# Reading mutations in an antibody against a sigma-70 region 2 protein

The surface this antibody Fv covers is mostly helical, with loops at its edges, and mixes hydrophobic side chains with lysines and arginines. It belongs to an RNA polymerase sigma-70 region 2 domain-containing protein from Paenibacillus.

Target sequence: MDTDELIELVRLHGKSIYGFCYKLTGNKEDTDDLYQETFLKAVKLRPKMDASRNPKAFLISIAIRLHDRRAFGRSAVSGCV

Starting design: VH: QVQLVQSGAEVKKPGSSVKVSCKASGGTSSSSIISWVRQAPGQGLEWMGWIVLLGDVANYAQKFQGRVIITADESSNTAYMELNSLKSEDTAVYYCAKLSELRDYLDDEDYTNVLHIWGQGTMVTVSS VL: DIVLTQTPLSLPVSLGDQASISCRSSQSVLDDDEDGFIHWYLQKPGQSPKLLIYKHSILASGVPDRFSGSGSGTDFTLKISRVEAEDLGVYFCSQAGPDLRYTFGAGTKLELK

Co-folded model of the target and the binder:
Amino acid sequence: MDTDELIELVRLHGKSIYGFCYKLTGNKEDTDDLYQETFLKAVKLRPKMDASRNPKAFLISIAIRLHDRRAFGRSAVSGCV
Amino acid sequence: QVQLVQSGAEVKKPGSSVKVSCKASGGTSSSSIISWVRQAPGQGLEWMGWIVLLGDVANYAQKFQGRVIITADESSNTAYMELNSLKSEDTAVYYCAKLSELRDYLDDEDYTNVLHIWGQGTMVTVSS
Amino acid sequence: DIVLTQTPLSLPVSLGDQASISCRSSQSVLDDDEDGFIHWYLQKPGQSPKLLIYKHSILASGVPDRFSGSGSGTDFTLKISRVEAEDLGVYFCSQAGPDLRYTFGAGTKLELK
Repeated sequence: MDTDELIELVRLHGKSIYGFCYKLTGNKEDTDDLYQETFLKAVKLRPKMDASRNPKAFLISIAIRLHDRRAFGRSAVSGCV
Repeated sequence: QVQLVQSGAEVKKPGSSVKVSCKASGGTSSSSIISWVRQAPGQGLEWMGWIVLLGDVANYAQKFQGRVIITADESSNTAYMELNSLKSEDTAVYYCAKLSELRDYLDDEDYTNVLHIWGQGTMVTVSS
Repeated sequence: DIVLTQTPLSLPVSLGDQASISCRSSQSVLDDDEDGFIHWYLQKPGQSPKLLIYKHSILASGVPDRFSGSGSGTDFTLKISRVEAEDLGVYFCSQAGPDLRYTFGAGTKLELK
């Protein structure tokens, strides 16, 4: 997926992804961070993504996995870093 | 710790539908990604699709597209898998399984994508 | 889709034997920037699959060190240094890329001679 494809994904799905990120985090500062990280990760993963299949589900799955990393880190009980 | 508890076994006739539930409890279960995986008797594991419990976002294996509907009830942290137009070949144990972030000794950004927590399974028997 | 081929399909052993199980992928599951991973599960009779090894070589919590995993590219191996009765069952390898589309090997049944 190239830069033009990413811009189109943001145009088509950005608002709903932002709303989903807010649902996960509950505040604007954390939402803005999660939203930004979600699309940055999507750019990194674009060679593995099929935008024509279900790009919204893919983006939401990234947001969840990034959010879980933050929750996991706050629990602080992982024995390894 | 998250636990996944599934609904009980079902006996169905060909052509009917089945809806299996998978309730997630404990931990931060509301943000879970739940996969459905089935296993016919004496056979291997077959991935059917996944859903995000927080909302109505699902993704399906191509083989099951059009026959399976995966939904979630956010208020109860429960995923559902409905399989329509049942055939005898659909006789299987149906599992739900949760994706978990497993951190190793390395601090890297890569996802393992492992199905860590599994429900107990639901036997669905399709017979005349 | 990535096809995982396990060999052997059945592995008869005596307790105390060393066991080795192979999983071969149709395409490389590892790459430079987006590591694909092989995971191993054990399914005992009447039970759900249980994670043994993730990221092809890291033991899950509570798994004894007689288990090991190795491999890269397309060829992956699970080894048991000394088989115990609790190790009997069916072993599956599995993979998924970033899109969370899972595939599984057909399984290897570890059973007594």

Every structure here is computed, and each gain, loss or lack of change is an estimate rather than a measurement. Numbering runs sequentially along each chain, not by an antibody scheme. Binder residues are marked VH or VL, and unmarked residues belong to the target. Each trial is built on, and compared with, the best design so far.

## Trial 1: VH E101→Y + VH N113→Y

What do two new tyrosines in CDR-H3 do?

Prediction: The pair strengthens binding and is carried forward. VH E101 packs against R69, whereas the tyrosine hydrogen-bonds to it and packs on both R69 and F72. VH 113 trades a hydrogen bond to R65 for packing there and a hydrogen bond to D68. Tyrosine's ring and hydroxyl plausibly suit this mixed surface, but the pose also shifts, and neither mutation can take sole credit.

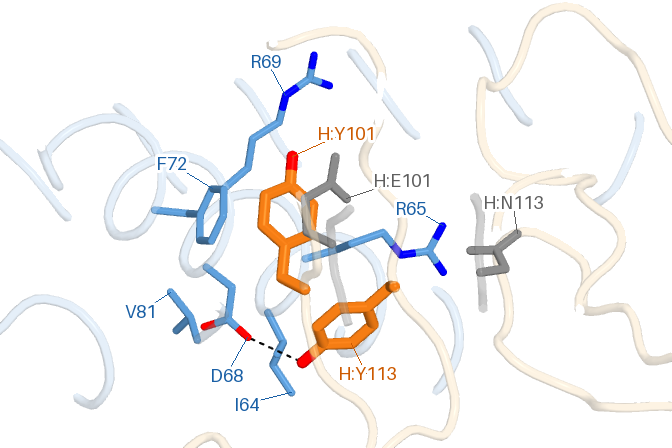
VH E101→Y + VH N113→Y near R65, D68, R69 and F72, with old side chains gray, new ones orange and target residues blue. Dashes in these pictures mark polar contacts in a single prediction; the discussion ignores those that don't recur across predictions.

## Trial 2: VH S30→R

How does a long, basic side chain fare in CDR-H1?

Prediction: This design is expected to be a stronger binder and becomes the best so far. The serine has no stable contact, while arginine lies against K23 and hydrogen-bonds to its backbone. That reach apparently outweighs having two positive side chains close together.

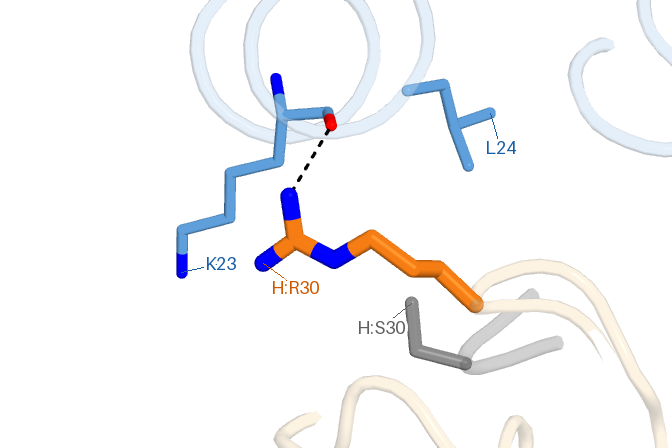
VH S30→R beside K23 and L24.

## Trial 3: VH L102→Y + VL D35→Y

What follows from adding tyrosines to CDR-H3 and CDR-L1?

Prediction: The combination is neutral and is not kept. VH 102 gives up packing on C80 and only grazes F72 and G79. VL 35 exchanges a salt bridge with R65 for a hydrogen bond to it and packing on L45 and R65. The gains and losses may cancel.

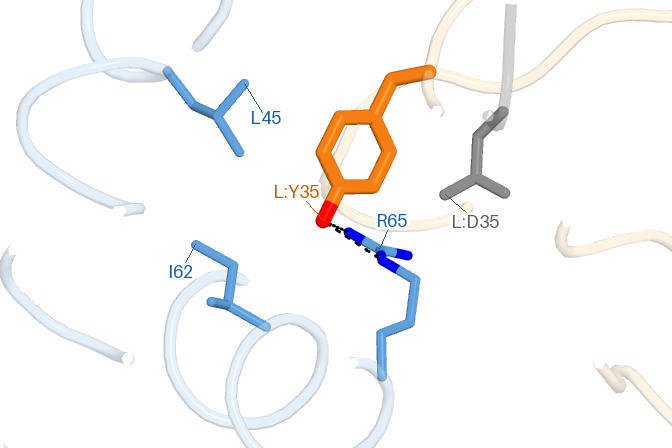
VL D35→Y with L45, I62 and R65.

## Trial 4: VH N59→S + VL R101→E

What happens when a CDR-H2 residue shrinks and a CDR-L3 charge is reversed?

Prediction: Binding weakens, so both mutations are dropped. VH N59 hydrogen-bonds to N54 and packs on A57, but serine hardly reaches either. Glutamate at VL 101 ends the like-charge pairing with R53 without finding a lasting partner. The lost asparagine contacts are a plausible cause, though the pair does not isolate them.

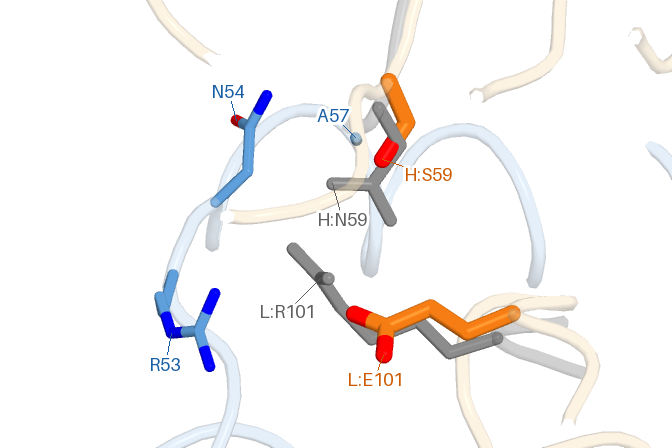
VH N59→S + VL R101→E near R53, N54 and A57.

## Trial 5: VH W50→N + VH L54→V

How do two smaller side chains in CDR-H2 compare?

Prediction: The result is expected to be a much weaker binder and is discarded. VH W50 rests on A57 and S61, where asparagine makes no consistent contact. Valine at VH 54 still packs on F20 and K23, as leucine does. Losing the broad tryptophan ring is therefore the likelier cause, although valine may contribute.

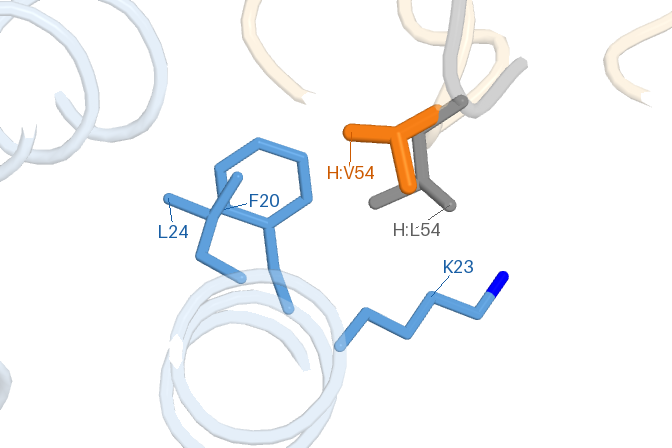
VH L54→V with F20, K23 and L24.

## Trial 6: VH A58→L

What is the effect of more bulk at this CDR-H2 position?

Prediction: The mutation is deleterious, and alanine stays. Both residues hydrogen-bond to N54 through their backbone, and the leucine side chain adds no target contact. The neighbouring VH V57 and VH N59 even gain packing, so the contacts do not explain the decline.

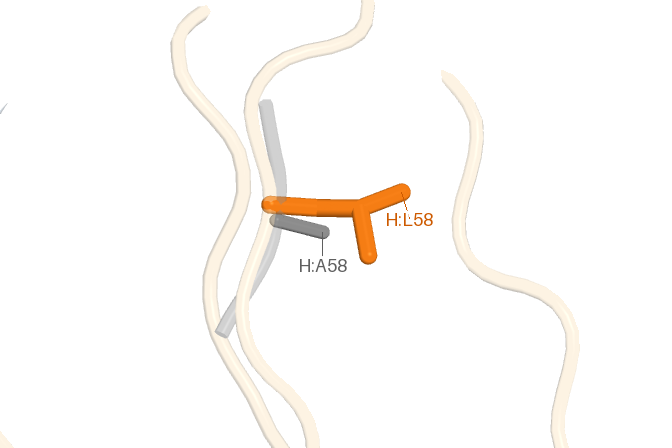
VH A58→L, with no target residue close enough to be drawn.

## Trial 7: VH R30→Q

How does glutamine compare with arginine in CDR-H1?

Prediction: Glutamine weakens binding, and arginine is retained. Both the packing on K23 and the hydrogen bond to its backbone disappear. With serine also lacking a stable contact, polarity alone seems insufficient: the position probably needs arginine's length and guanidinium group.

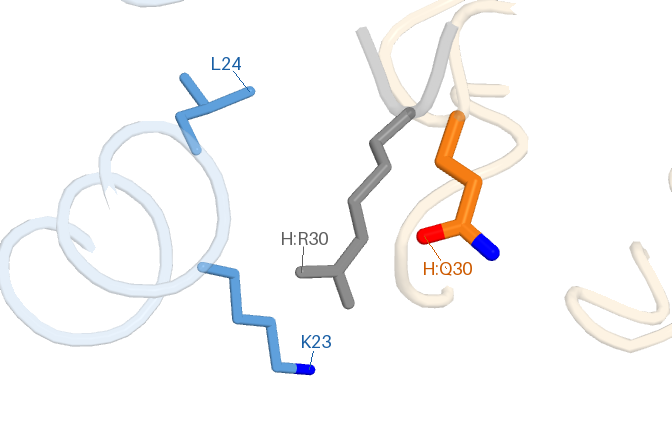
VH R30→Q beside K23 and L24.

## Trial 8: VH A58→S

What does a small, polar residue do here in CDR-H2?

Prediction: Serine is neutral, and the best design so far is unchanged. The backbone hydrogen bond to N54 persists, and new polar contacts from VL to K41 and R53 bring no net benefit. Set beside leucine, this suggests that VH 58 prefers a small residue.

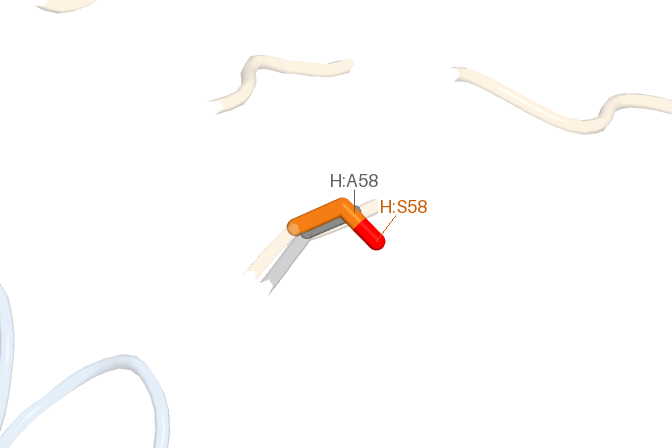
VH A58→S, with no target residue near enough to be shown.

## Trial 9: VH S31→I + VL R101→V

What comes of placing branched hydrophobic residues in CDR-H1 and CDR-L3?

Prediction: This design is expected to be a weaker binder and is set aside. VH 31 swaps its hydrogen bond to D68 for packing on L24. Valine at VL 101 scarcely meets R53, and VH N59 loses its hydrogen bond to N54. Both designs that remove the positive charge facing R53 fare worse, but each carries a second mutation, so the arginine's role remains uncertain.

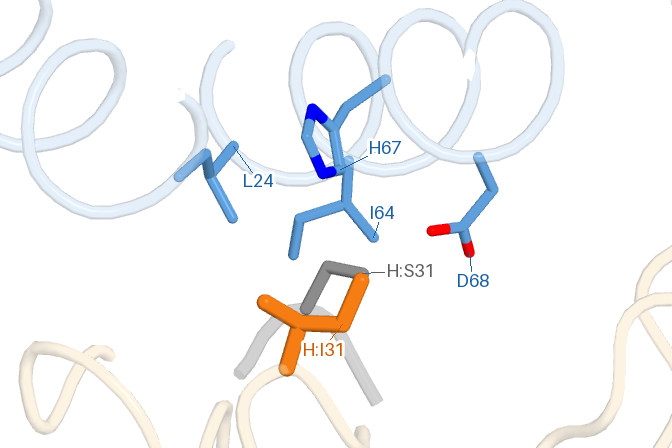
VH S31→I among L24, I64, H67 and D68.

## Trial 10: VH Y113→D

What changes when an acid replaces this CDR-H3 tyrosine?

Prediction: Aspartate is deleterious, so tyrosine remains. VH 113 gains a salt bridge with R65 but loses its hydrogen bond to D68. VH Y101 takes up bonding to D68 while losing its packing on R69 and F72. The salt bridge apparently cannot repay this rearrangement, and an acid near D68 may also be repelled.

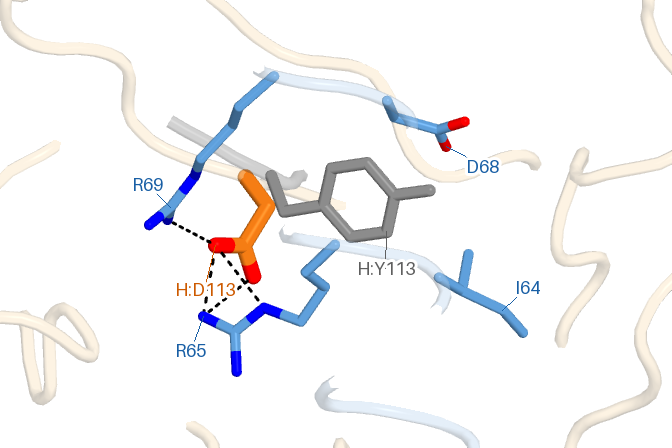
VH Y113→D with I64, R65, D68 and R69.

## Trial 11: VH S31→A + VH Y111→F

What is the effect of removing hydroxyls from CDR-H1 and CDR-H3?

Prediction: Together the mutations weaken binding, and neither is adopted. Alanine at VH 31 packs on I64 but cannot make serine's hydrogen bond to D68. Phenylalanine at VH 111 packs on F72 just as tyrosine does. The visible difference points to the serine hydroxyl, without proving it responsible.

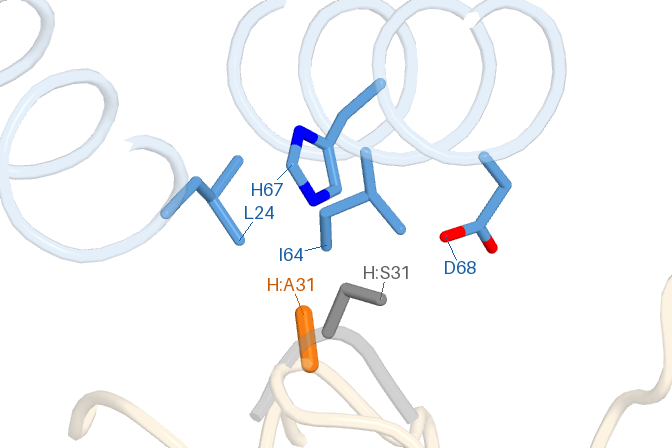
VH S31→A among L24, I64, H67 and D68.

## Trial 12: VL D99→I

How does a hydrophobic residue fare in place of this CDR-L3 acid?

Prediction: It is strongly deleterious and is rejected. Aspartate packs on F58, and isoleucine extends that contact to S52 and A57. Elsewhere, however, VH W50 loses S61, VH A58 loses its backbone hydrogen bond to N54, and VL D1 loses a salt bridge with R53. The branched side chain may gain local packing by unsettling the surrounding interface.

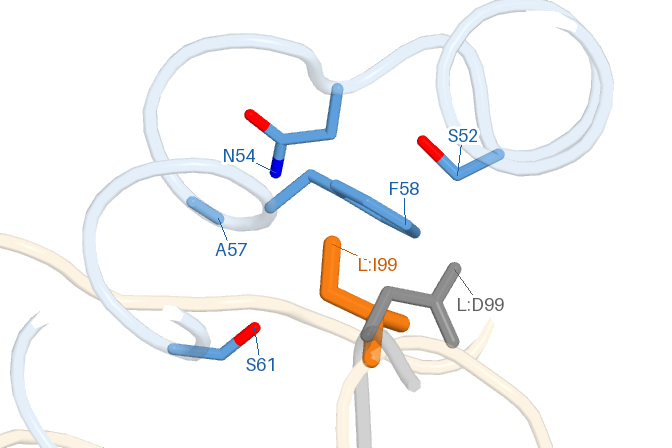
VL D99→I near S52, N54, A57 and F58.

## Trial 13: VH S31→A + VH Y101→L

What happens with alanine in CDR-H1 and leucine in CDR-H3?

Prediction: A weaker binder is expected, so the best design so far stands. VH 31 again trades the D68 hydrogen bond for packing on I64. Leucine at VH 101 touches D68, R69 and F72, like the tyrosine it replaces. Every design lacking VH S31 loses that bond and fares worse, which implicates it, though the serine is never changed alone.

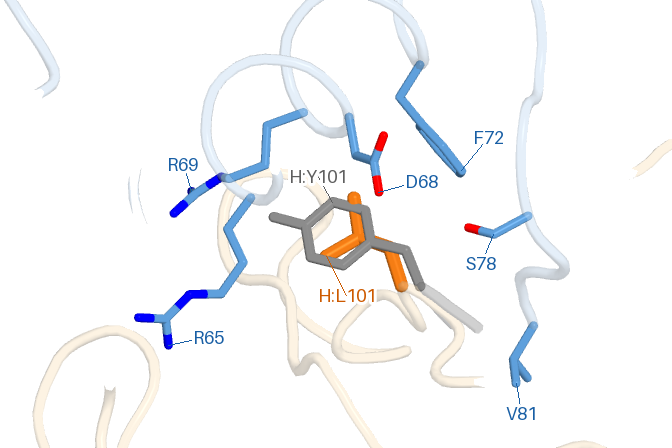
VH Y101→L with D68, R69 and F72.

## Trial 14: VH I33→V + VL L100→F

What results from trimming a CDR-H1 side chain while enlarging one in CDR-L3?

Prediction: The pair is beneficial, and both mutations are carried forward. Valine at VH 33 preserves the packing on I64. Leucine at VL 100 touches only S61, whereas phenylalanine spreads across S61, I64 and R65, although VH W50 loses contact with S61. The ring's wider coverage probably helps, and the smaller valine may make room for it, but their effects are not separated.

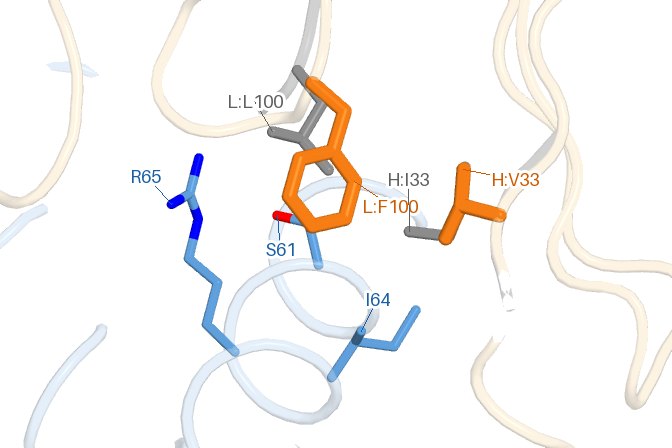
VL L100→F + VH I33→V near S61, I64 and R65.

## Trial 15: VH L102→K + VH E109→D

What do a new lysine and a shorter acid do in CDR-H3?

Prediction: Binding is essentially unchanged, and the pair is left out. Lysine loses the leucine's packing on C80, and VH Y111 loses contact with F72. Aspartate at VH 109 forms a salt bridge with R69, where glutamate has no dependable partner in the best design so far. These changes may offset each other.

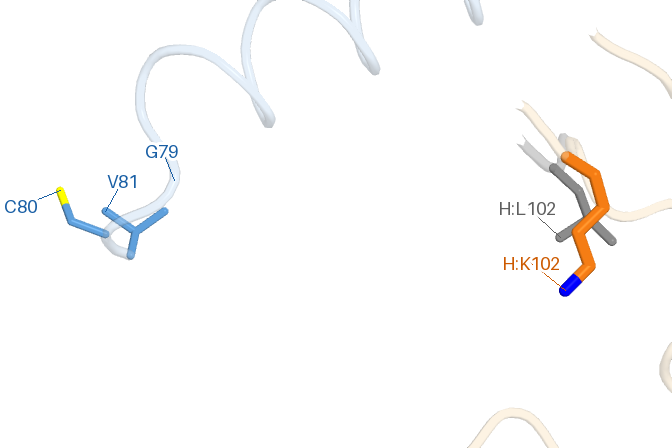
VH L102→K near G79, C80 and V81.

## Trial 16: VH V57→I + VH D110→S

How does a larger CDR-H2 residue combine with one less acid in CDR-H3?

Prediction: The effect is neutral, and neither mutation is retained. Isoleucine keeps valine's packing on A57 and I60 and also reaches K56. Neither aspartate nor serine at VH 110 engages the target consistently, so that position probably matters little.

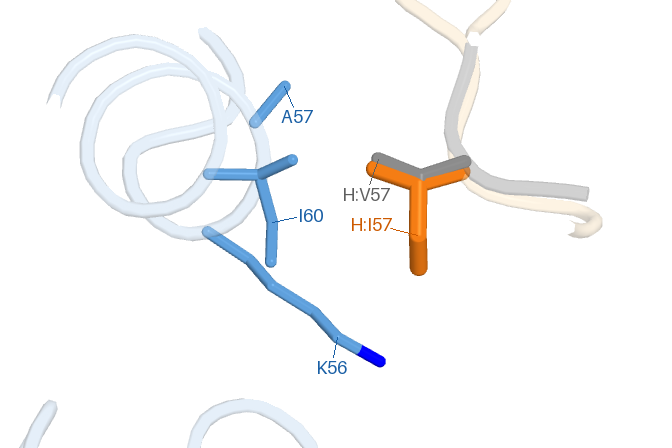
VH V57→I with K56, A57 and I60.

## Trial 17: VH V57→I

What does this CDR-H2 mutation do alone?

Prediction: It makes no appreciable difference, and valine stays. The added contact with K56 appears again without benefit, suggesting that valine already covers the useful surface on A57 and I60. It also implies that VH D110→S hides no substantial effect in trial 16.

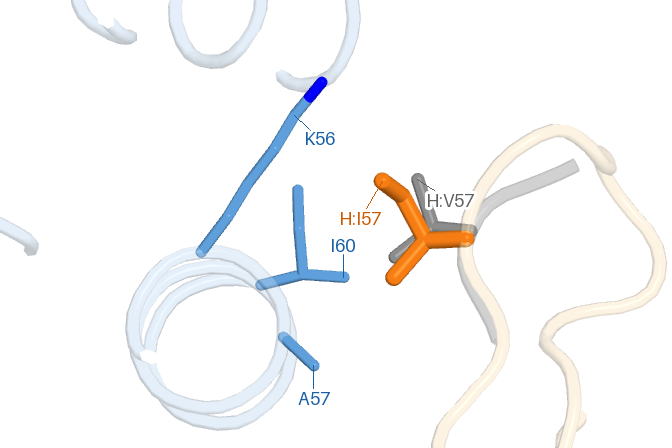
VH V57→I on its own, beside K56, A57 and I60.

## The final design

The best design overall comes from trial 14 and carries VH S30→R + VH I33→V + VH E101→Y + VH N113→Y + VL L100→F. It is expected to be a much stronger binder than the starting design, and its interface is modelled with confidence.

Final sequence: VH: QVQLVQSGAEVKKPGSSVKVSCKASGGTSRSSVISWVRQAPGQGLEWMGWIVLLGDVANYAQKFQGRVIITADESSNTAYMELNSLKSEDTAVYYCAKLSYLRDYLDDEDYTYVLHIWGQGTMVTVSS VL: DIVLTQTPLSLPVSLGDQASISCRSSQSVLDDDEDGFIHWYLQKPGQSPKLLIYKHSILASGVPDRFSGSGSGTDFTLKISRVEAEDLGVYFCSQAGPDFRYTFGAGTKLELK

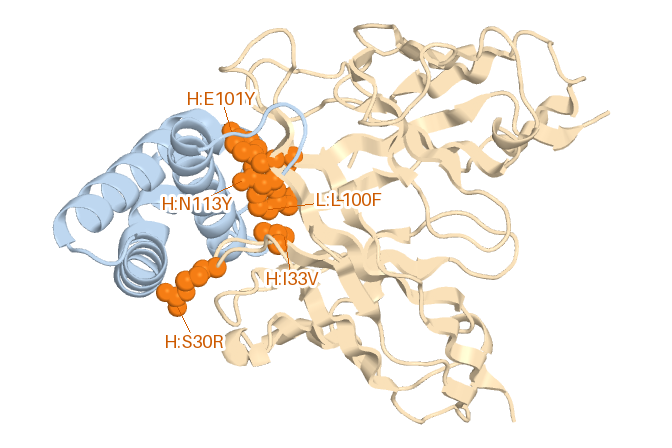
The whole final complex, with the target pale blue, the binder pale orange and side chains that differ from the start as orange spheres.

## What this target wants from a binder

The predictions favor aromatic coverage of the helical face from A57 to F72. VH W50 rests on A57, VL F100 spans S61 to R65, VH Y113 engages R65 and D68, and VH Y101 meets D68 and F72. Aliphatic residues at VH 33, 52, 54 and 57 cover the hydrophobic patch of F20, L24, I60 and I64.

Around this core, they favor specific polar residues. Single mutations support arginine at VH 30 for the K23 backbone, tyrosine over aspartate at VH 113, aspartate over isoleucine at VL 99, and a small residue at VH 58. Paired mutations point less firmly to serine at VH 31 for D68 and asparagine at VH 59 for N54. In the final model, the acids of CDR-L1 pair with K41, K48 and R69.

The predictions argue against adding bulk at VH 58, shrinking VH W50 and VH L54 together, or giving up the hydrogen bonds to D68. An extra contact, a new salt bridge or the removal of a like charge is not enough if the surrounding interface suffers for it.